Substitutions in a minibinder directed at the HyCI endopeptidase

The target, hydrogenase 3 maturation endopeptidase HyCI from a candidate division WOR-3 bacterium: MAEITPASDLKTVILTVGNWERGDDGVGTRIAELLKKRNRTRAIIFDAGVVPENYLGPVIDARPDRVLIVDACLFNGEPGEFRVFDRAEFGNLMVAGFSTHNPPLSLVADLIHAETGAEIYLLGIRPKTATGNQLSPAVQAALEEIVSFIESWVFSD

The starting 67-residue minibinder: DGMREFLRLGLRRVRELVAENSNQARLREMFPFMAQLSADPDLPPENRAIVDEILRVLRESRRRRAQ

Modelled complex:
Amino acid sequence: MAEITPASDLKTVILTVGNWERGDDGVGTRIAELLKKRNRTRAIIFDAGVVPENYLGPVIDARPDRVLIVDACLFNGEPGEFRVFDRAEFGNLMVAGFSTHNPPLSLVADLIHAETGAEIYLLGIRPKTATGNQLSPAVQAALEEIVSFIESWVFSD
Amino acid sequence: DGMREFLRLGLRRVRELVAENSNQARLREMFPFMAQLSADPDLPPENRAIVDEILRVLRESRRRRAQ
Repeated sequence: MAEITPASDLKTVILTVGNWERGDDGVGTRIAELLKKRNRTRAIIFDAGVVPENYLGPVIDARPDRVLIVDACLFNGEPGEFRVFDRAEFGNLMVAGFSTHNPPLSLVADLIHAETGAEIYLLGIRPKTATGNQLSPAVQAALEEIVSFIESWVFSD
Repeated sequence: DGMREFLRLGLRRVRELVAENSNQARLREMFPFMAQLSADPDLPPENRAIVDEILRVLRESRRRRAQ
């Protein structure tokens, strides 16, 4: 069987944000670990932890067509649910993993877009907890589905 | 550091937005964050220089629009 070229040649960067010391706010870091371990996506994965601004240079240098930011995000839903948001929605979102010293998500996304032309999306995961050093059971149970969704999303255009 | 790189890109972006006379919501969003950084006594001097320049450009842009 001949190798099938992916339907999209789009280069995707995945930029995960998370604070493992704050319960479900650590979900982005855990997703980065699982994506790397499974090794089923061609996307470039940066696990930015609590310092996404340190990754603007590397993200820009990767010359992406798309950037998927992955972070805990408050929205109307049950813990462990996830949703993809576009840049128009970023100003209304409360995301985790950013401190008072981090730039706002919308500003980070604007700078990446301005430098690369890339479309910027957020995969927001609905958290239950913000304390402790482990994910809540609901978010933990969702990880396989989230990772599989990301792998499929990277393949599509 | 990473914040300095962010600030350098931010200054370039502010200059672009002002030159295009567009995206006023983005300019308004930047001001409170930069003002917060400027108020931080621990901001490194090289970062402070960039923040001050960003604020200068934002204030000048606001003044022109008010005239």

The target site combined helical residues, including hydrophobic L56, L107 and L111 and acidic D110 and E115, with the T100–P104 loop. The binder met it with helix 1 (F6, L9, R12, R13) and helix 2 (R26, E29, M30, F33, Q36). All structures and binding changes were computed, and none was confirmed by measurement. Each candidate was made from and compared with the reference, the best design so far; substitutions always refer to the binder.

1. E5L/G10L/R26K/R62M was predicted to stabilize the complex and became the reference. On helix 1, L5 brushed target L56 and G57, which glutamate had not, while L10, like glycine, only grazed target L111. K26 kept the salt bridge to target D110 without arginine's unfavorable proximity to target R87, although R13 lost its own bridge. M62, on helix 3, made no contact. Charge relief and leucine's helix preference may both have helped.

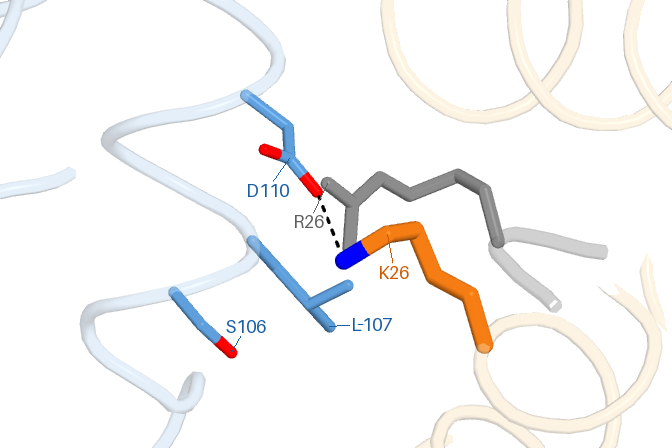
R26K near target S106, L107 and D110, with the old side chain gray, the new one orange and target residues blue. In every panel, a dashed line is a polar contact in that particular model; the text goes by what most predictions agree on, which may be fewer bonds.

2. F6Y/R12I/E29A/F33Y gave a far poorer predicted binder, with no reliable pose. F6 had rested against target E53, L56, P103 and L111, and F33 against target N102–P104. Added hydroxyls may have suited these largely nonpolar contacts poorly, and isoleucine could not replace R12's salt bridge to target E115.

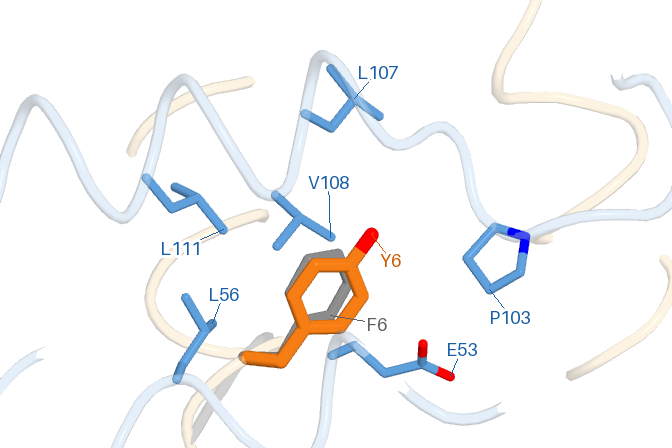
F6Y beside target L56, P103 and L111.

3. With F6G/L10F/K26F, the modelled interaction became much weaker. The binder could not be placed confidently. Glycine removed the side chain that had filled the target's hydrophobic patch, apparently without compensation from the ring at position 10, and F26 gave up the charge paired with target D110.

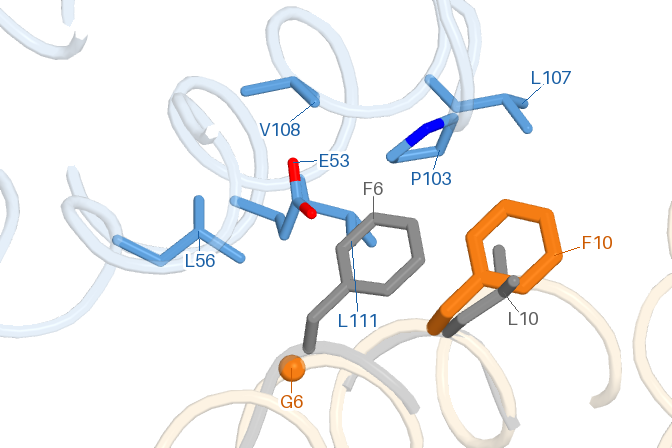
F6G/L10F, laid onto the earlier pose, near target L56, L107 and L111.

4. L5I/L9Y/E29L/F33L was predicted to destabilize the complex greatly, leaving its geometry uncertain. L9 had lain against target L111 and E115, where tyrosine may have been too bulky, and leucine may have covered the target loop less well than F33. Positions 5 and 29 had offered little contact to lose.

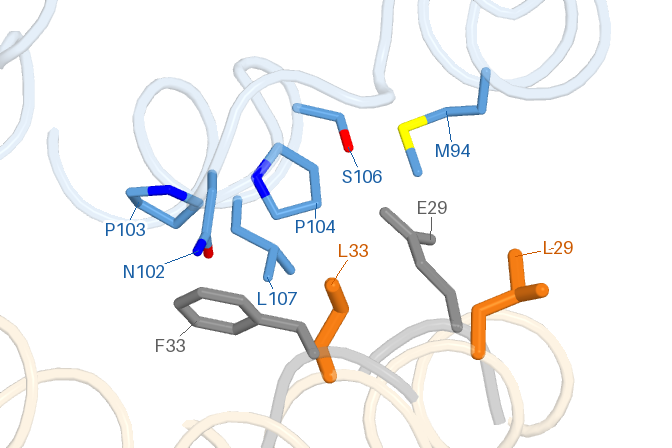
F33L/E29L, laid onto the earlier pose, near target N102–P104 and S106.

5. L5A/K26I/E29Q left predicted binding about the same, and the reference stood. A5 lost a faint contact. I26 traded the salt bridge for packing against target S106 and D110, while R13 regained its bridge to D110. Q29 hydrogen-bonded to target S106 and the G91 backbone. Gains and losses may have balanced, suggesting that position 26 did not need a charge.

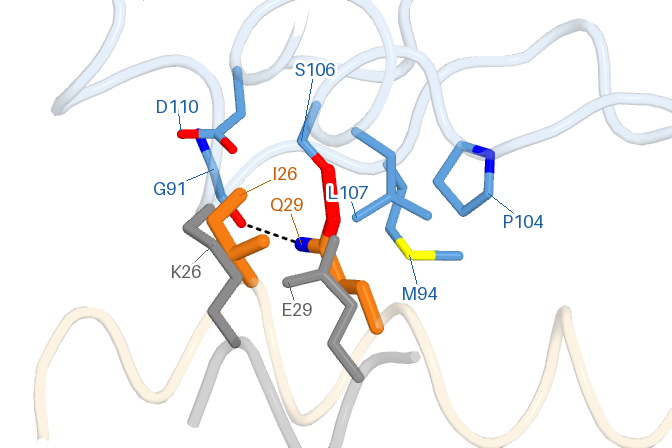
E29Q/K26I near target G91, S106 and D110.

6. F6L/N21D/S38A was a better predicted binder and was carried forward. L6 kept phenylalanine's partners, target E53, L56, P103 and L111. Nearby, L9 regained target L56 and L10 reached target L107, although K26 now lay near target R87. Loop residue D21 and helix 2 residue A38 made no contact. Helix 1 may have settled more closely, but no substitution could be credited alone.

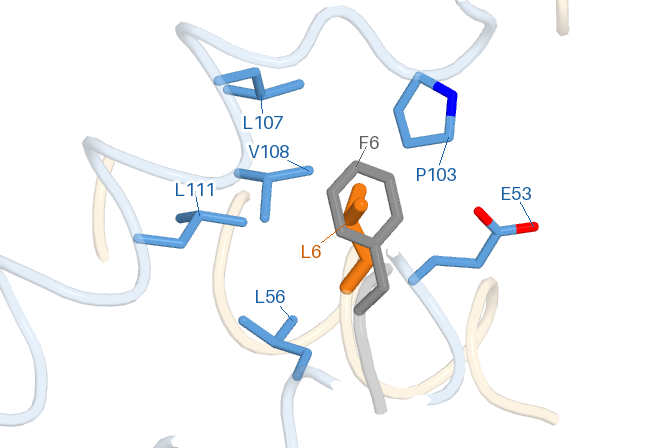
F6L among target E53, L56, P103 and L111.

7. R13D/E29Q made the modelled interaction much weaker. R13 had formed a salt bridge with target D110 and lain across L111 and A114; the short aspartate barely reached the latter two and brought negative charge toward an acidic surface. Q29 exchanged contact with target V95 for the hydrogen bonds seen in candidate 5, making R13D the likelier cause.

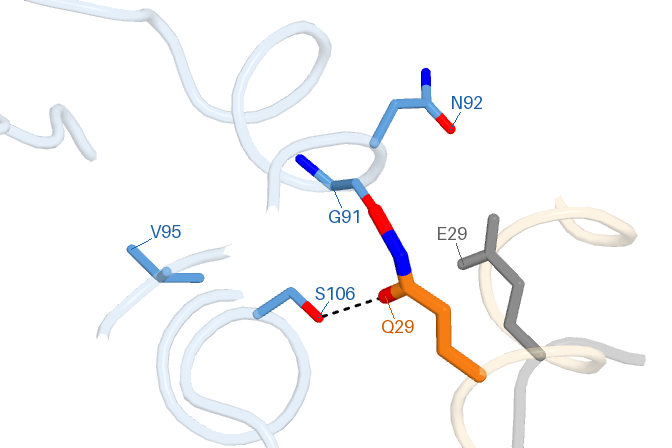
E29Q near target G91, V95 and S106.

8. L6K/E29K/F33A yielded a far poorer predicted binder that lacked a dependable pose. Lysine put a charge where L6 had met the target's leucines, and alanine removed the ring covering target N102–P104 and L107. Either could explain the result, and the reversed charge at position 29 could not be assessed separately.

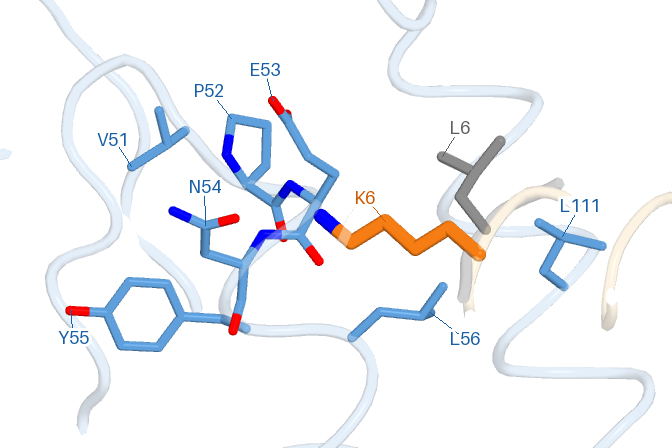
L6K, laid onto the earlier pose, near target E53, L56 and L111.

9. L5I/R12Y was predicted to destabilize the complex substantially. Y12 only skimmed target E115, with which arginine had formed a salt bridge. I5 lost its light contact with target L56 and G57, and L9 also left L56. Because A5 had been tolerated in candidate 5, the missing bridge was the more plausible cause, although β-branched isoleucine might also have disturbed the helix.

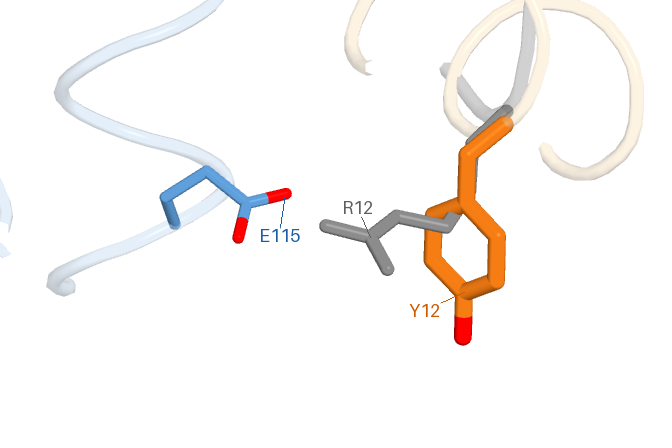
R12Y opposite target E115.

10. For L6F/E16Q/A35E, the modelled interaction got weaker. F6 met the same target residues as leucine, and positions 16 and 35 made no contact before or after. Elsewhere, L9 lost target L56 and F33 lost target L107, while K26 moved clear of target R87. Looser packing may have been responsible, but its origin was unclear.

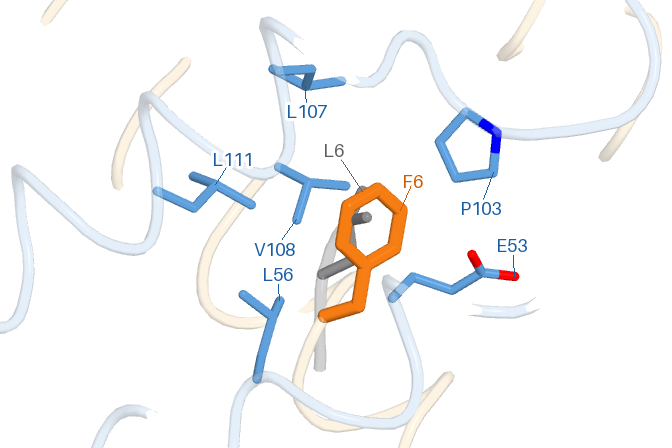
L6F beside target E53, L56, P103 and L111.

11. G2A/L9Q/R13F/E29Q was a much poorer predicted binder, and no trustworthy pose emerged. Glutamine placed a polar group where L9 had met target L56 and E115, and phenylalanine could not pair with target D110 as R13 had. These losses probably mattered more than replacing G2, which had only grazed target E53 and N54.

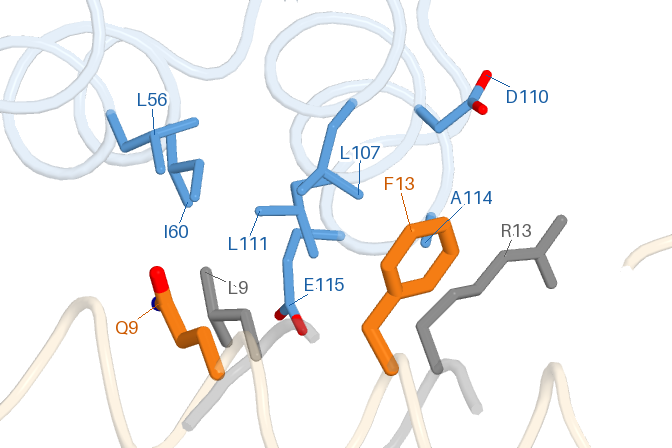
R13F/L9Q near target L56, D110, L111 and E115.

12. G2K/M3A/L10Q was predicted to destabilize the complex severely. Its placement was unresolved. Alanine shortened the side chain that had rested on target E53, and polar glutamine replaced a leucine touching target L107. Lysine might have complemented E53, but may have lacked room where glycine had sat.

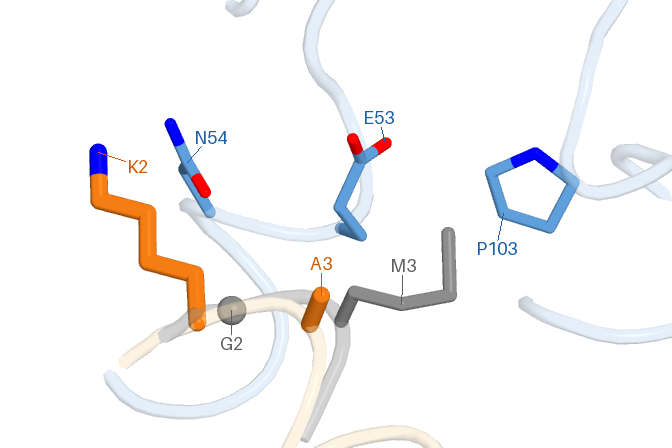
G2K/M3A, laid onto the earlier pose, near target E53, N54 and P103.

13. M3F/L10P/E29D/F33Q greatly weakened the modelled interaction and gave no convincing pose. Proline, which lacks a backbone amide hydrogen, probably disrupted helix 1 where L10 had met target L107. Glutamine also removed the aromatic surface from the target loop. Any effects at positions 3 and 29 were obscured.

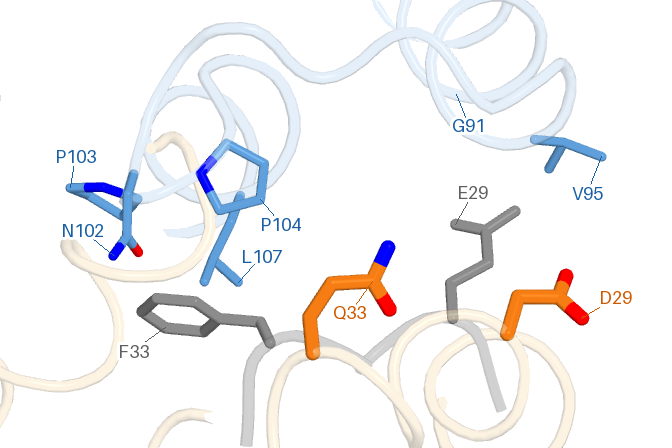
F33Q/E29D, laid onto the earlier pose, near target V95, N102–P104 and L107.

14. L6M/R13N was a poorer predicted binder. M6 retained target L56 and P103 but lost E53 and L111. N13 still touched target L111 but lost A114 and the bridge to D110. The penalty was smaller than in candidate 7, consistent with a neutral residue being less disruptive here than an acidic one, although the accompanying substitutions differed.

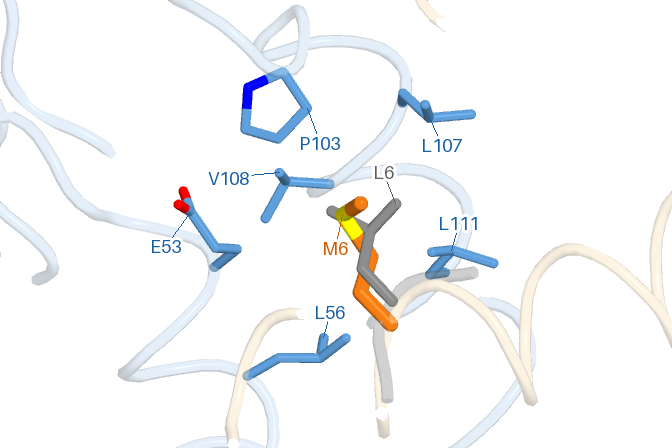
L6M near target L56, P103 and L111.

15. With L5I/L6Y/L9Y/K26V, the complex was predicted to be far less stable, and the binder's position was uncertain. Tyrosines replaced neighboring leucines that had shared target L56, perhaps crowding the patch or burying unpaired hydroxyls. Valine also removed K26's bridge to target D110, although candidate 5 had tolerated such a loss.

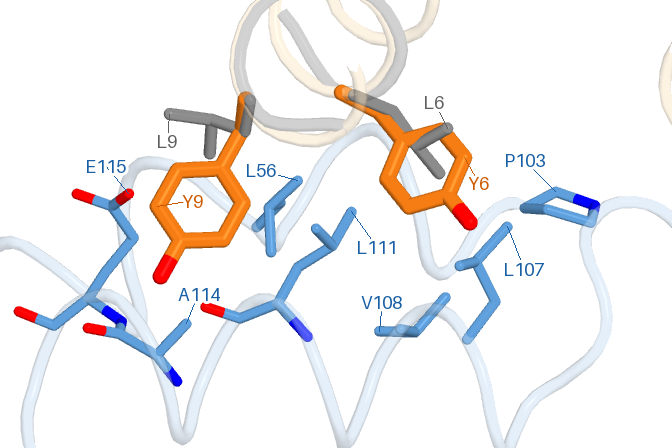
L6Y/L9Y, laid onto the earlier pose, near target L56, L111 and E115.

16. F31H/P32A strengthened the modelled interaction and became the reference. Neither helix 2 position touched the target before or after. K26 gained packing against target D110 and E29 against L107, whereas L6 lost target L111 and L10 lost L107. Removing proline may have regularized the helix just before F33, an indirect effect that could not be separated from F31H.

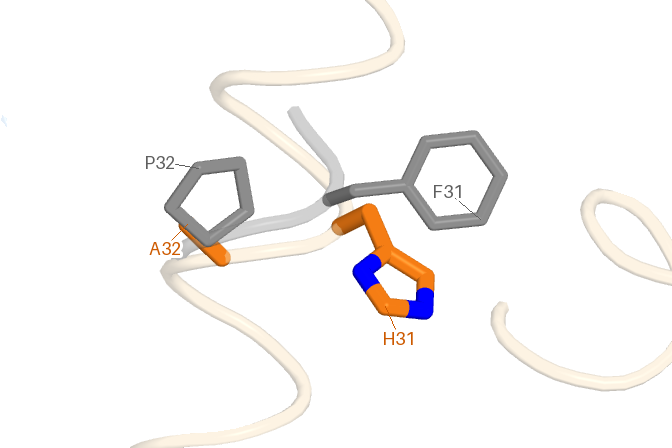
F31H/P32A, with no target residue close enough to be drawn.

17. L5V/R12E/E29F/Q36E produced a far poorer predicted binder with no well-defined pose. E12 would be expected to repel target E115, its former salt-bridge partner, and F29 could not maintain glutamate's hydrogen bond to target S106. L5 and Q36 had made only marginal contacts.

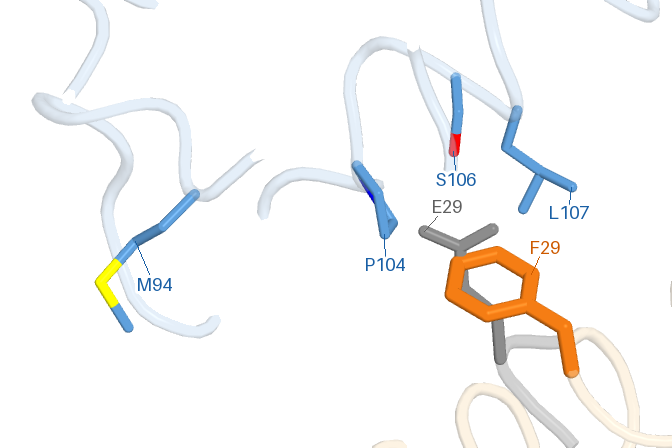
E29F near target M94, P104, S106 and L107.

18. R4H/L6F/E16Q/M34S was predicted to stabilize the complex and was adopted. Whereas L6 had touched target L56 and P103, F6 also reached L107, V108 and L111. L9 lost target L111, and K26 moved away from target R87. Positions 4, 16 and 34 made no contact. Since L6F and E16Q also appeared in the poorer candidate 10, any benefit from the larger ring apparently depended on the surrounding sequence.

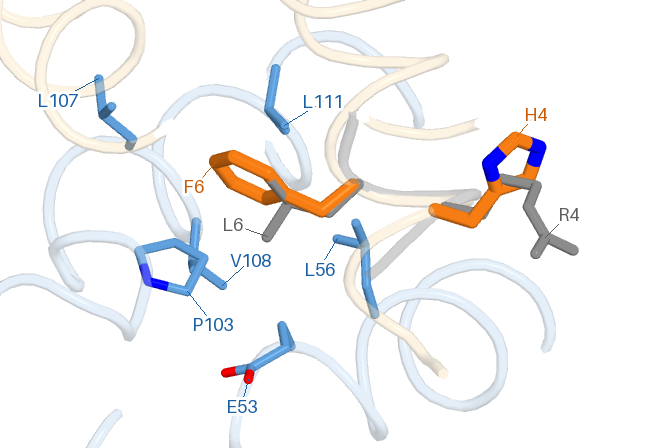
L6F/R4H, with target L56, P103, L107, V108 and L111.

Candidate 18 was the best overall, a far better predicted binder than the starting design, with a confidently modelled interface. It combined the substitutions of candidates 1, 6, 16 and 18, which returned position 6 to phenylalanine.

Its sequence: DGMHLFLRLLLRRVRQLVAEDSNQAKLREMHAFSAQLAADPDLPPENRAIVDEILRVLRESMRRRAQ

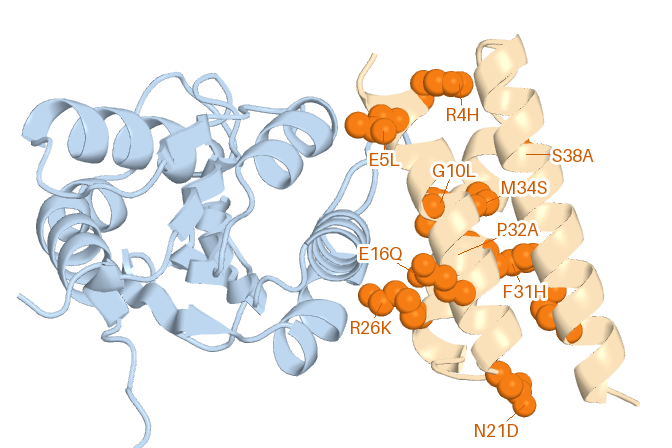
The final complex, with the target pale blue, the binder pale orange and side chains differing from the start as orange spheres.

The predictions favored a hydrophobic binder face over target L56, P103, L107 and L111: phenylalanine or leucine at position 6, depending on context, supported by L5, L9, L10 and M30, with F33 covering the target loop. At the acidic edge they favored R12 opposite target E115 and R13 opposite target D110. Position 26 accepted lysine or isoleucine, and position 29 glutamate or glutamine, both able to hydrogen-bond to target S106. Substitutions outside the interface, including removal of the helix 2 proline, also accompanied gains. The predictions disfavored candidates that replaced either arginine or F33, put tyrosine or a polar residue at position 6 or 9, put glycine at 6, or introduced proline into helix 1. Because substitutions were always combined, these individual preferences remained inferences.